Nanobody designs against ribosomal protein uS19

This site posed a problem of mixed chemistry: hydrophobic side chains on the target's helices lay close to lysines, carboxylates and amides, so a binder had to cover greasy surface while accommodating charged and polar neighbors. The target was small ribosomal subunit protein uS19 from an unclassified member of the Mycoplasmatales, and the binder was a nanobody. All structures and binding effects described here were computed predictions, not measurements.

Target sequence: MSRSLKKELFINPKLKKKIDEYNKKIAELLKQGDEQKEIDKIYSNPIKVWSRSSTIYPEMIGFTIEIHKGKGFTKRQITQNMVGHKLGVFSPTRKTGKKGKAGTH

Starting nanobody: QVQLQESGGGLVEAGGSLRLSCLGSGLTFSFTLMGWFRQAPGKEREFVASISLSGSLINYADSVKGRFTISRDNAKNTVYLQMSSLKPEDTAVYYCAGINPRDGLVWGQGTQVTVSS

This is the structural model for those sequences.
């Protein structure tokens, strides 16, 4: 299976707007120089996301995302190896037990 | 230790071109935003350009729009500044900067660009 998933890159518009706003703030802090504490606050400030079908894209790296799972949220810091996956992959809604996701099914 | 090292500065005639490079080393987390700044003698440091990890968010200072192009090569952890149509007022020390959530804001040591008339 080729990696044609890039053609249907879905990102919830509200999530994209928040990510754009945060990156813009970081870019503004960059212009001002030595604002390390404020940059750290932006990256650590959790963004609650209900859109489990949104694809993780590079501009999300470093931000803290709380991903909806029915009752509550799973909190994750986005890393490089998560890019290209859907958010829901990192916030399972089912009990997986001992067999893992790719196991005996 | 995360470090940024600029290169490519030098003396160039007005109207000329120069390409600056900035190499990141010691990274355990990619810079999510990288940029260039400059400081001319007797002036405050000013923003020149910035580029996000994917290249989807690029900003330029008004004074360099249309003349300078920022780009990056993530496989080499390097950001570039292609400068063209250089003017004497572009004379400055050029600094590279990068941001990632682990290390915050990291600065290079600077490279001198001198544009003669």
């Amino acid at each position: 299976m080729s990696r044609s998933l890039k053609k249907e890159l879905f990102i919830n518009p509200k999530l994209k707007k928040k990510i754009d706003e945060y990156n813009k703030k970081i870019a503004e802090l960059l212009k001002q120089g030595d604002e390390q504490k404020e940059i750290d606050k932006i990256y650590s400030n959790p963004i609650k996301v209900w859109s489990r079908s949104s694809t993780i894209y590079p501009e999300m790296i470093g931000f803290t995302i709380e991903i909806h799972k029915g009752k509550g949220f799973t909190k994750r810091q986005i890393t490089q190896n998560m890019v290209g996956h859907k958010l829901g992959v990192f916030s399972p809604t089912r009990k997986t037990g001992k067999k893992g996701k790719a196991g005996t099914h | 230790q995360v470090q940024l090292q600029e290169s490519g500065g030098g003396l160039v005639e007005a109207g000329g071109s120069l390409r600056l490079s900035c190499l990141g080393s010691g990274l355990t987390f990619s810079f999510t935003l990288m940029g260039w700044f400059r400081q001319a003698p007797g002036k405050e440091r000013e923003f020149v350009a910035s580029i996000s990890l994917s290249g989807s968010l690029i900003n330029y200072a008004d004074s360099v729009k249309g003349r300078f192009t920022i780009s990056r090569d993530n496989a080499k952890n390097t950001v570039y500044l292609q400068m063209s149509s250089l003017k004497p007022e572009d004379t400055a020390v050029y600094y590279c900067a990068g941001i990632n959530p682990r290390d915050g804001l990291v600065w290079g040591q600077g490279t001198q660009v001198t544009v003669s008339s």

Residues were numbered sequentially along each chain, without an antibody numbering scheme. In the starting model, the nanobody's CDR1, CDR3 and framework lay against the target's helical I26, A27, L30, K31, I39 and Y43. CDR2 met P58 and E59, and CDR1 also reached I61 and Q80. Each design made a single change to the template, meaning the best nanobody so far, and was compared with it.

L105M, in CDR3, was predicted to be tolerated, with no clear gain. Leucine had rested against the target's L30 and G33. Methionine kept L30, gave up G33 and showed a backbone hydrogen bond to Q36. The two side chains are similarly sized and nonpolar, which probably made the exchange an even one. The template kept leucine.

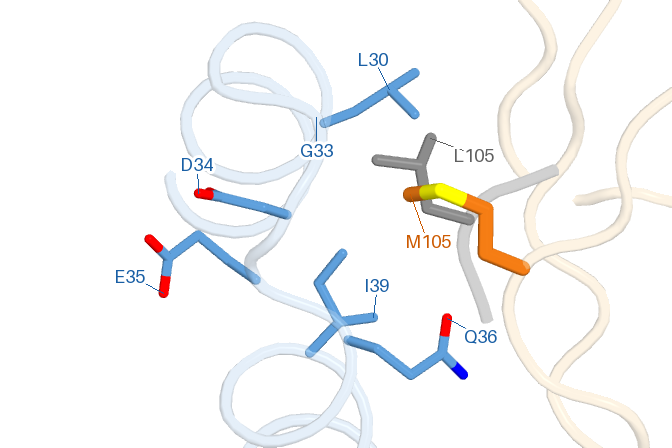
L105M near target L30, G33, Q36 and I39, with the old side chain in gray, the new one in orange and target residues in blue. These views use one predicted model apiece and draw its polar contacts as dashes; the text follows the consensus of the predictions, so the two can differ.

The design with I99F, also in CDR3, was expected to be a weaker binder. Isoleucine had nestled among the target's I26, L30, I39 and Y43, whereas the phenylalanine variant could not be placed reliably on the target. Since both residues are hydrophobic, the likely problem was shape, with a broad, rigid ring fitting poorly where a compact branched chain had sat. Isoleucine stayed.

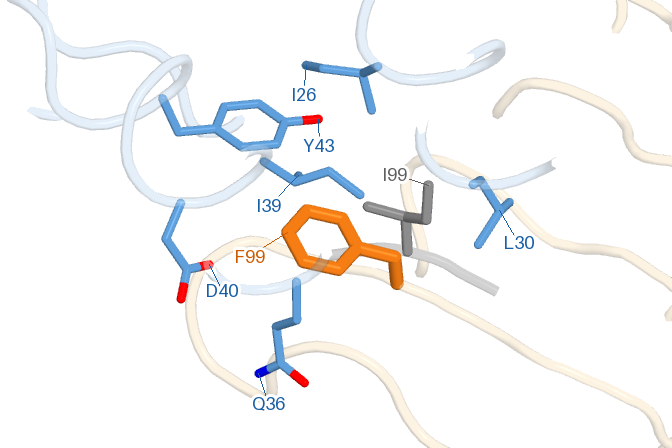
I99F among target I26, L30, I39 and Y43.

D103E left predicted binding essentially unchanged. This CDR3 aspartate had only grazed the target's Q36, and glutamate found no consistent partner. Elsewhere, the nanobody's F37 lost contact with target K31, and its I99 with target L30. Lengthening a peripheral side chain while preserving its charge apparently mattered little, and the change was not adopted.

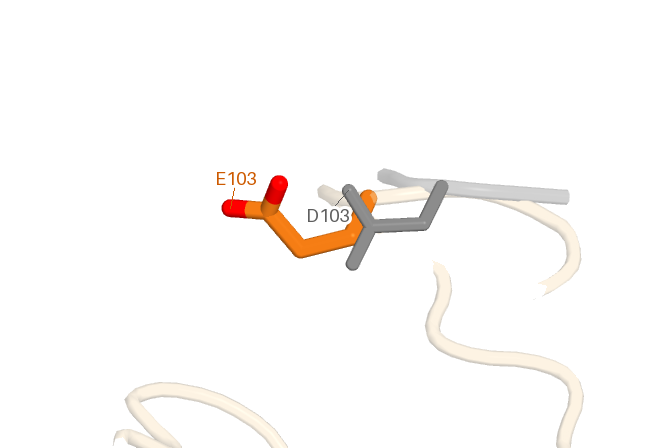
D103E, with no target residue near enough to be drawn.

P101L, in CDR3, was predicted to impair binding. Proline had lain against the target's Y43 and G62; with leucine, the binding geometry became uncertain. Proline restricts the backbone as well as offering a small nonpolar surface, so leucine may have loosened the loop or crowded the target. Proline was retained.

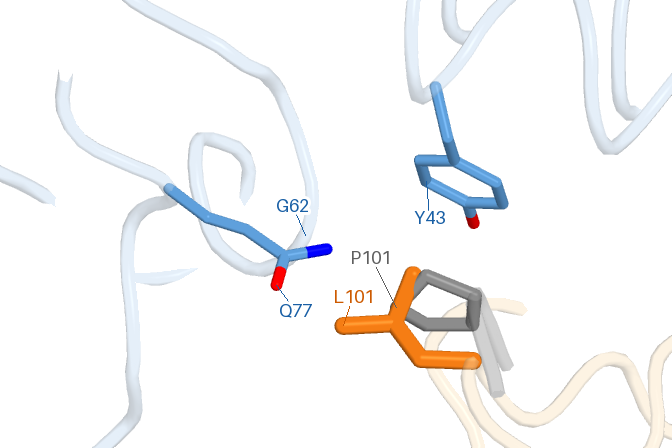
P101L laid onto the template's pose, beside target Y43, G62 and Q77.

With S50N in CDR2, the modelled interface deteriorated sharply. Serine had made only marginal contact with the target's L30, yet the asparagine variant had no dependable docked arrangement. So slight a contact did not explain the size of the loss, although a larger polar amide may have lacked room beside the leucine. The template kept serine.

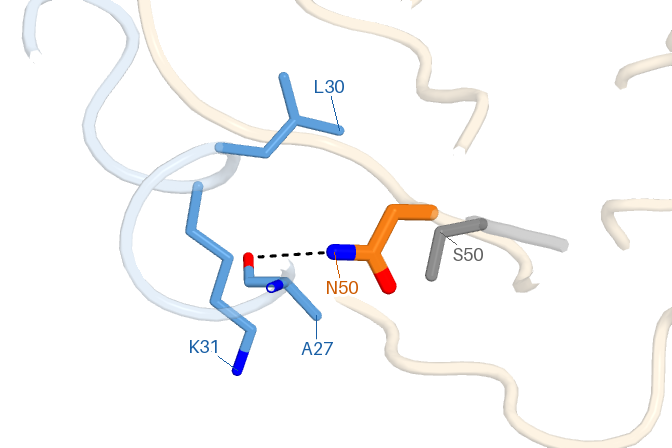
S50N near target A27, L30 and K31.

The S56H design was predicted to bind more weakly. This CDR2 serine had formed a hydrogen bond with the target's E59, and the histidine variant yielded no trustworthy model of the complex. Histidine can also donate a hydrogen bond, but its bulky ring may have been unable to do so from the same position. The change was dropped.

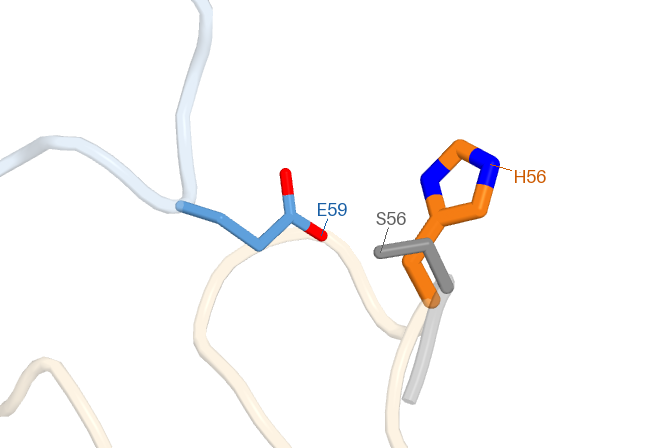
S56H beside target E59.

L57M, in CDR2, made no appreciable difference to predicted binding. Leucine had touched the target's N23, while methionine extended along the helix to K24 and A27 as well. The nanobody's L105 also gained a backbone hydrogen bond to target Q36. This stretch of helix seemed to accept a flexible nonpolar chain without rewarding the wider coverage, so leucine remained.

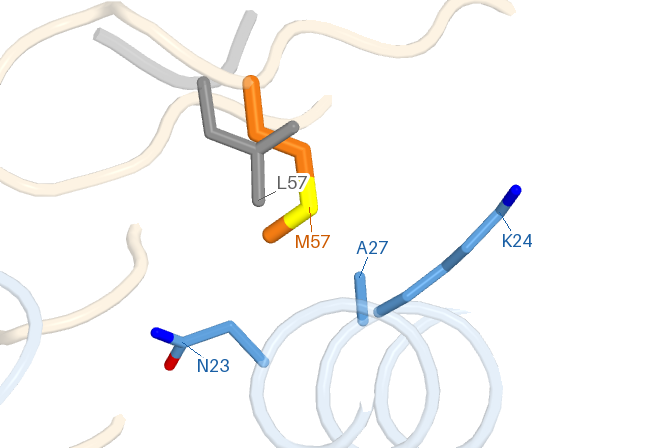
L57M alongside target N23, K24 and A27.

G55A was predicted to be neutral. The CDR2 glycine had just brushed the target's E59, and alanine made no lasting contact. The loop appeared to have room for a methyl group but nothing for it to bind. The template was left as it was.

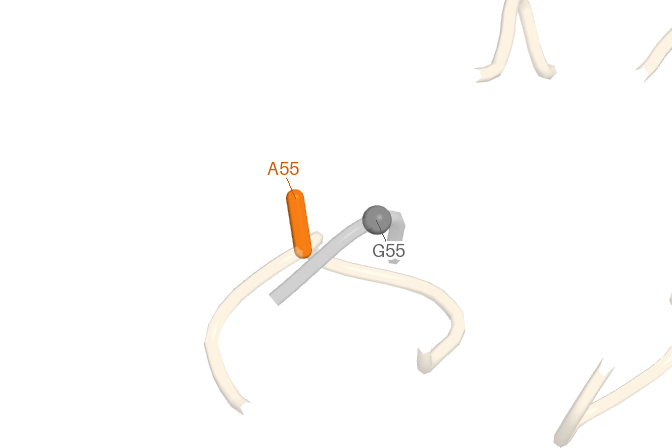
G55A, with no target residue within drawing range.

The design carrying D103R in CDR3 was expected to be a stronger binder. Aspartate's faint contact with the target's Q36 gave way to an arginine with no stable partner, and the nanobody's S30 lost its backbone hydrogen bond to target Q80, so direct contacts did not account for the gain. Because glutamate here had been neutral, one possibility was that reversing the charge suited the acidic target residues around Q36, such as D34 and D40. This design became the template.

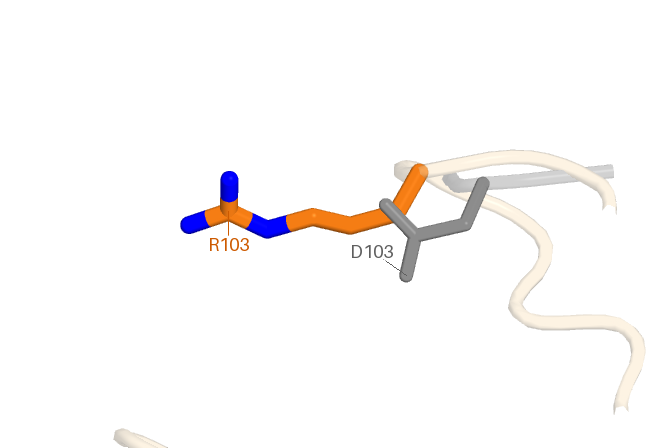
D103R, with no target residue close enough to appear.

I99D, in CDR3, was predicted to be severely damaging. In the current template, isoleucine sat against the target's L30, I39 and Y43, and with aspartate no convincing complex emerged. A carboxylate there would have to shed water with little in return from such nonpolar neighbors. Together with the phenylalanine result, this suggested that both hydrophobicity and shape mattered. Isoleucine was kept.

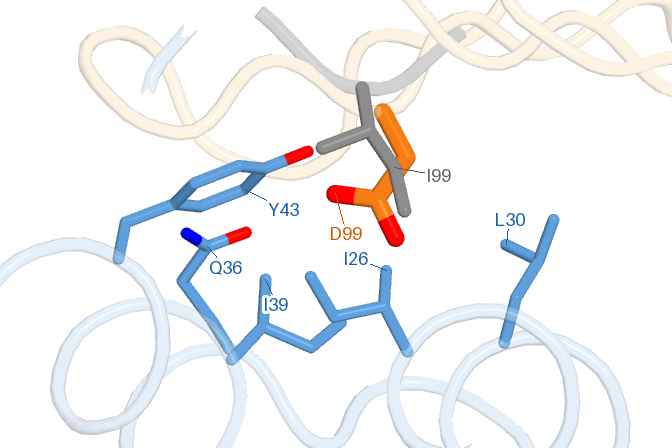
I99D superimposed on the template's pose, among target I26, L30, I39 and Y43.

The S54D design was expected to be a much weaker binder. The CDR2 serine had been hydrogen-bonded to the target's E59, while the aspartate variant's position on the target was left unresolved. Replacing a hydroxyl donor with a carboxylate probably turned an attraction into repulsion between like charges. Serine stayed in the template.

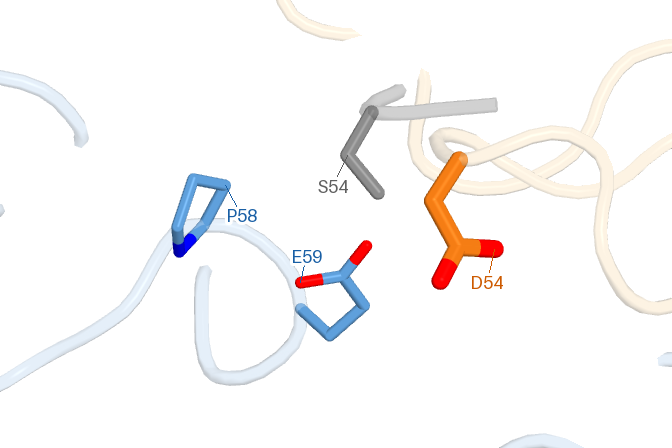
S54D next to target P58 and E59.

With L105I in CDR3, the modelled interface neither improved nor deteriorated noticeably. Leucine in this template made a backbone hydrogen bond to the target's Q36, which isoleucine preserved while adding contact with I39. As with methionine, the exact shape of the nonpolar side chain seemed unimportant here. The change was not carried forward.

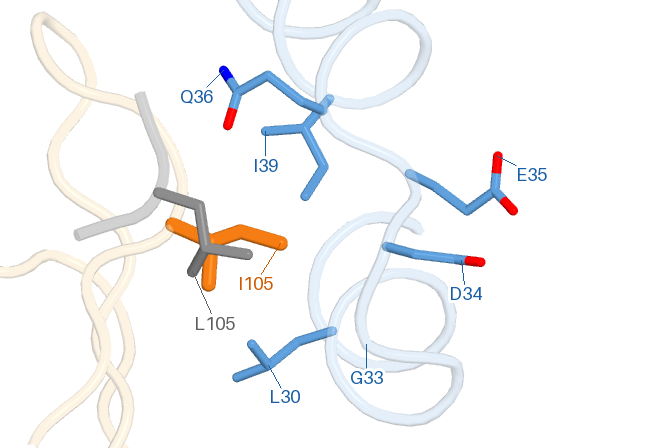
L105I near target L30, G33, Q36 and I39.

L33K, in CDR1, was predicted to impair binding greatly. Leucine had covered the target's I26, A27 and L30, and the lysine variant could not be docked with any certainty. A long side chain ending in a positive charge was probably hard to accommodate against this nonpolar helix face. Lysine was not adopted.

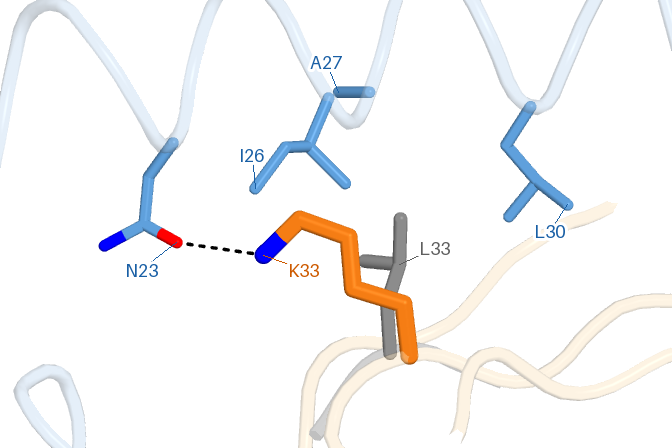
L33K facing target N23, I26, A27 and L30.

L33A, at the same CDR1 position, was predicted to improve binding. Where leucine had pressed against the target's I26, A27 and L30, alanine only skimmed I26 and L30. Other nanobody residues gained contacts: S54 with target E59, I99 with I26, and L105 with G33. Meanwhile T32 lost its contact with target I61, and S56 its hydrogen bond to E59. A smaller side chain may have let the surrounding loops settle more comfortably, a reading also consistent with the poor result for lysine. The template now carried D103R and L33A.

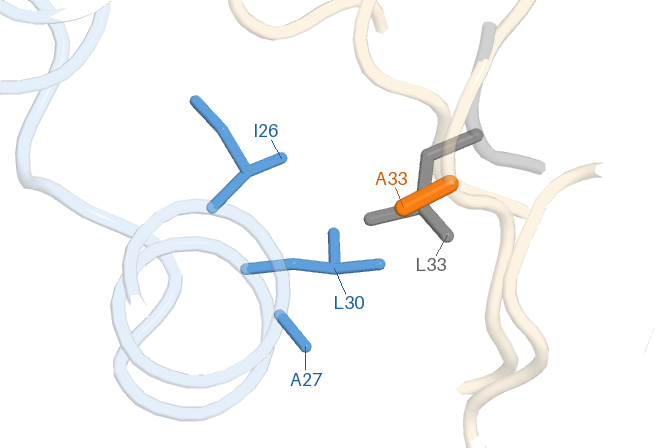
L33A facing target I26, A27 and L30.

With S30P in CDR1, the nanobody was predicted to bind more tightly. Serine's hydrogen bond to the target's Q80 was replaced by contact between the proline ring and I61. The nanobody's S54 lost its recently gained packing against target E59, although their hydrogen bond remained. Covering a hydrophobic side chain may have been worth more than the bond to Q80, and proline may also have steadied the loop. S30P joined the template.

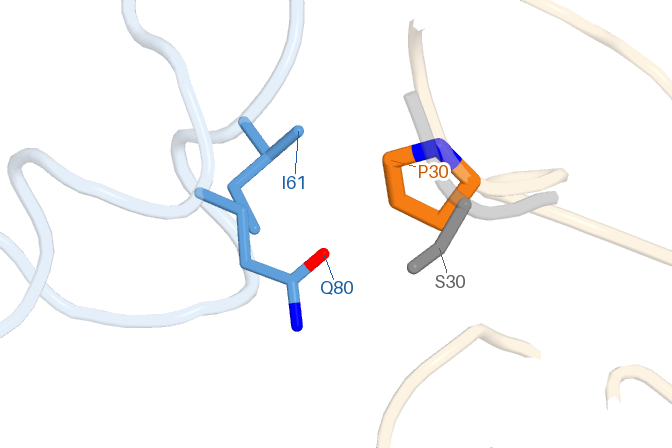
S30P near target I61 and Q80.

L57I, in CDR2, was predicted to be tolerated, leaving binding about level. Leucine now lay against the target's K24 and A27, and isoleucine shifted the contact to N23 and K24. Like methionine, it appeared to offer a comparable nonpolar surface to this part of the helix. Leucine was retained.

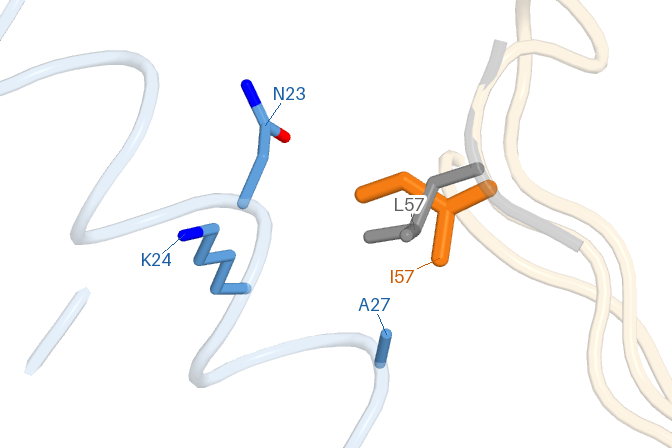
L57I alongside target N23, K24 and A27.

The best design overall combined S30P, L33A and D103R. It was expected to be a far stronger binder than the starting nanobody, although confidence in its modelled interface was only moderate.

Final nanobody: QVQLQESGGGLVEAGGSLRLSCLGSGLTFPFTAMGWFRQAPGKEREFVASISLSGSLINYADSVKGRFTISRDNAKNTVYLQMSSLKPEDTAVYYCAGINPRRGLVWGQGTQVTVSS

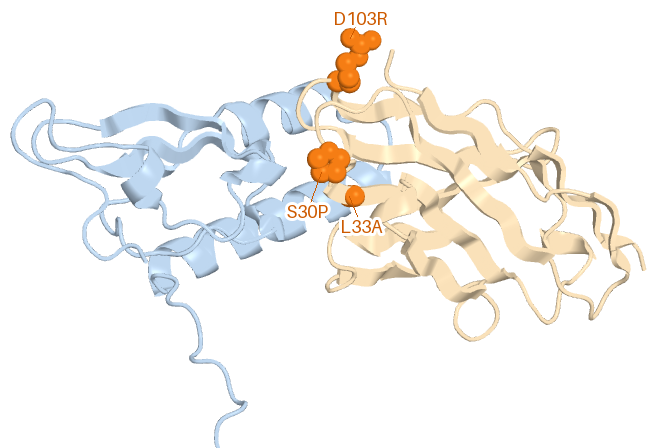
The whole final complex, with the target in pale blue, the nanobody in pale orange and side chains that differ from the start as orange spheres.

The predictions favored a close, mainly nonpolar fit around the target's I26, L30, I39 and Y43. Nanobody position 99 called for a compact hydrophobic side chain, with isoleucine preferred to phenylalanine or aspartate. Proline suited position 101 against target Y43 and G62, and position 30 against I61, while small residues suited positions 33 and 50 near L30. At the target's E59, the predictions favored a small, neutral hydrogen-bond donor at nanobody position 54, with serine also preferred to histidine at 56. Arginine did better than either acidic residue at 103, though its only contact in the final model was a backbone hydrogen bond to target Q36. Positions 57 and 105 accepted leucine, isoleucine or methionine.

Other supporting contacts in that model were never tested by a change. The nanobody's F29 lay against target I61, G62, Q77 and T79, its T32 hydrogen-bonded to Y43, and its L53 met P58. From the framework, F37 and F47 covered target K31, W107 touched G33, and R45 formed a salt bridge with D34. Above all, the predictions favored avoiding charge against the hydrophobic helix face, a carboxylate beside the target's E59, and extra bulk at nanobody positions 50, 56, 99 and 101.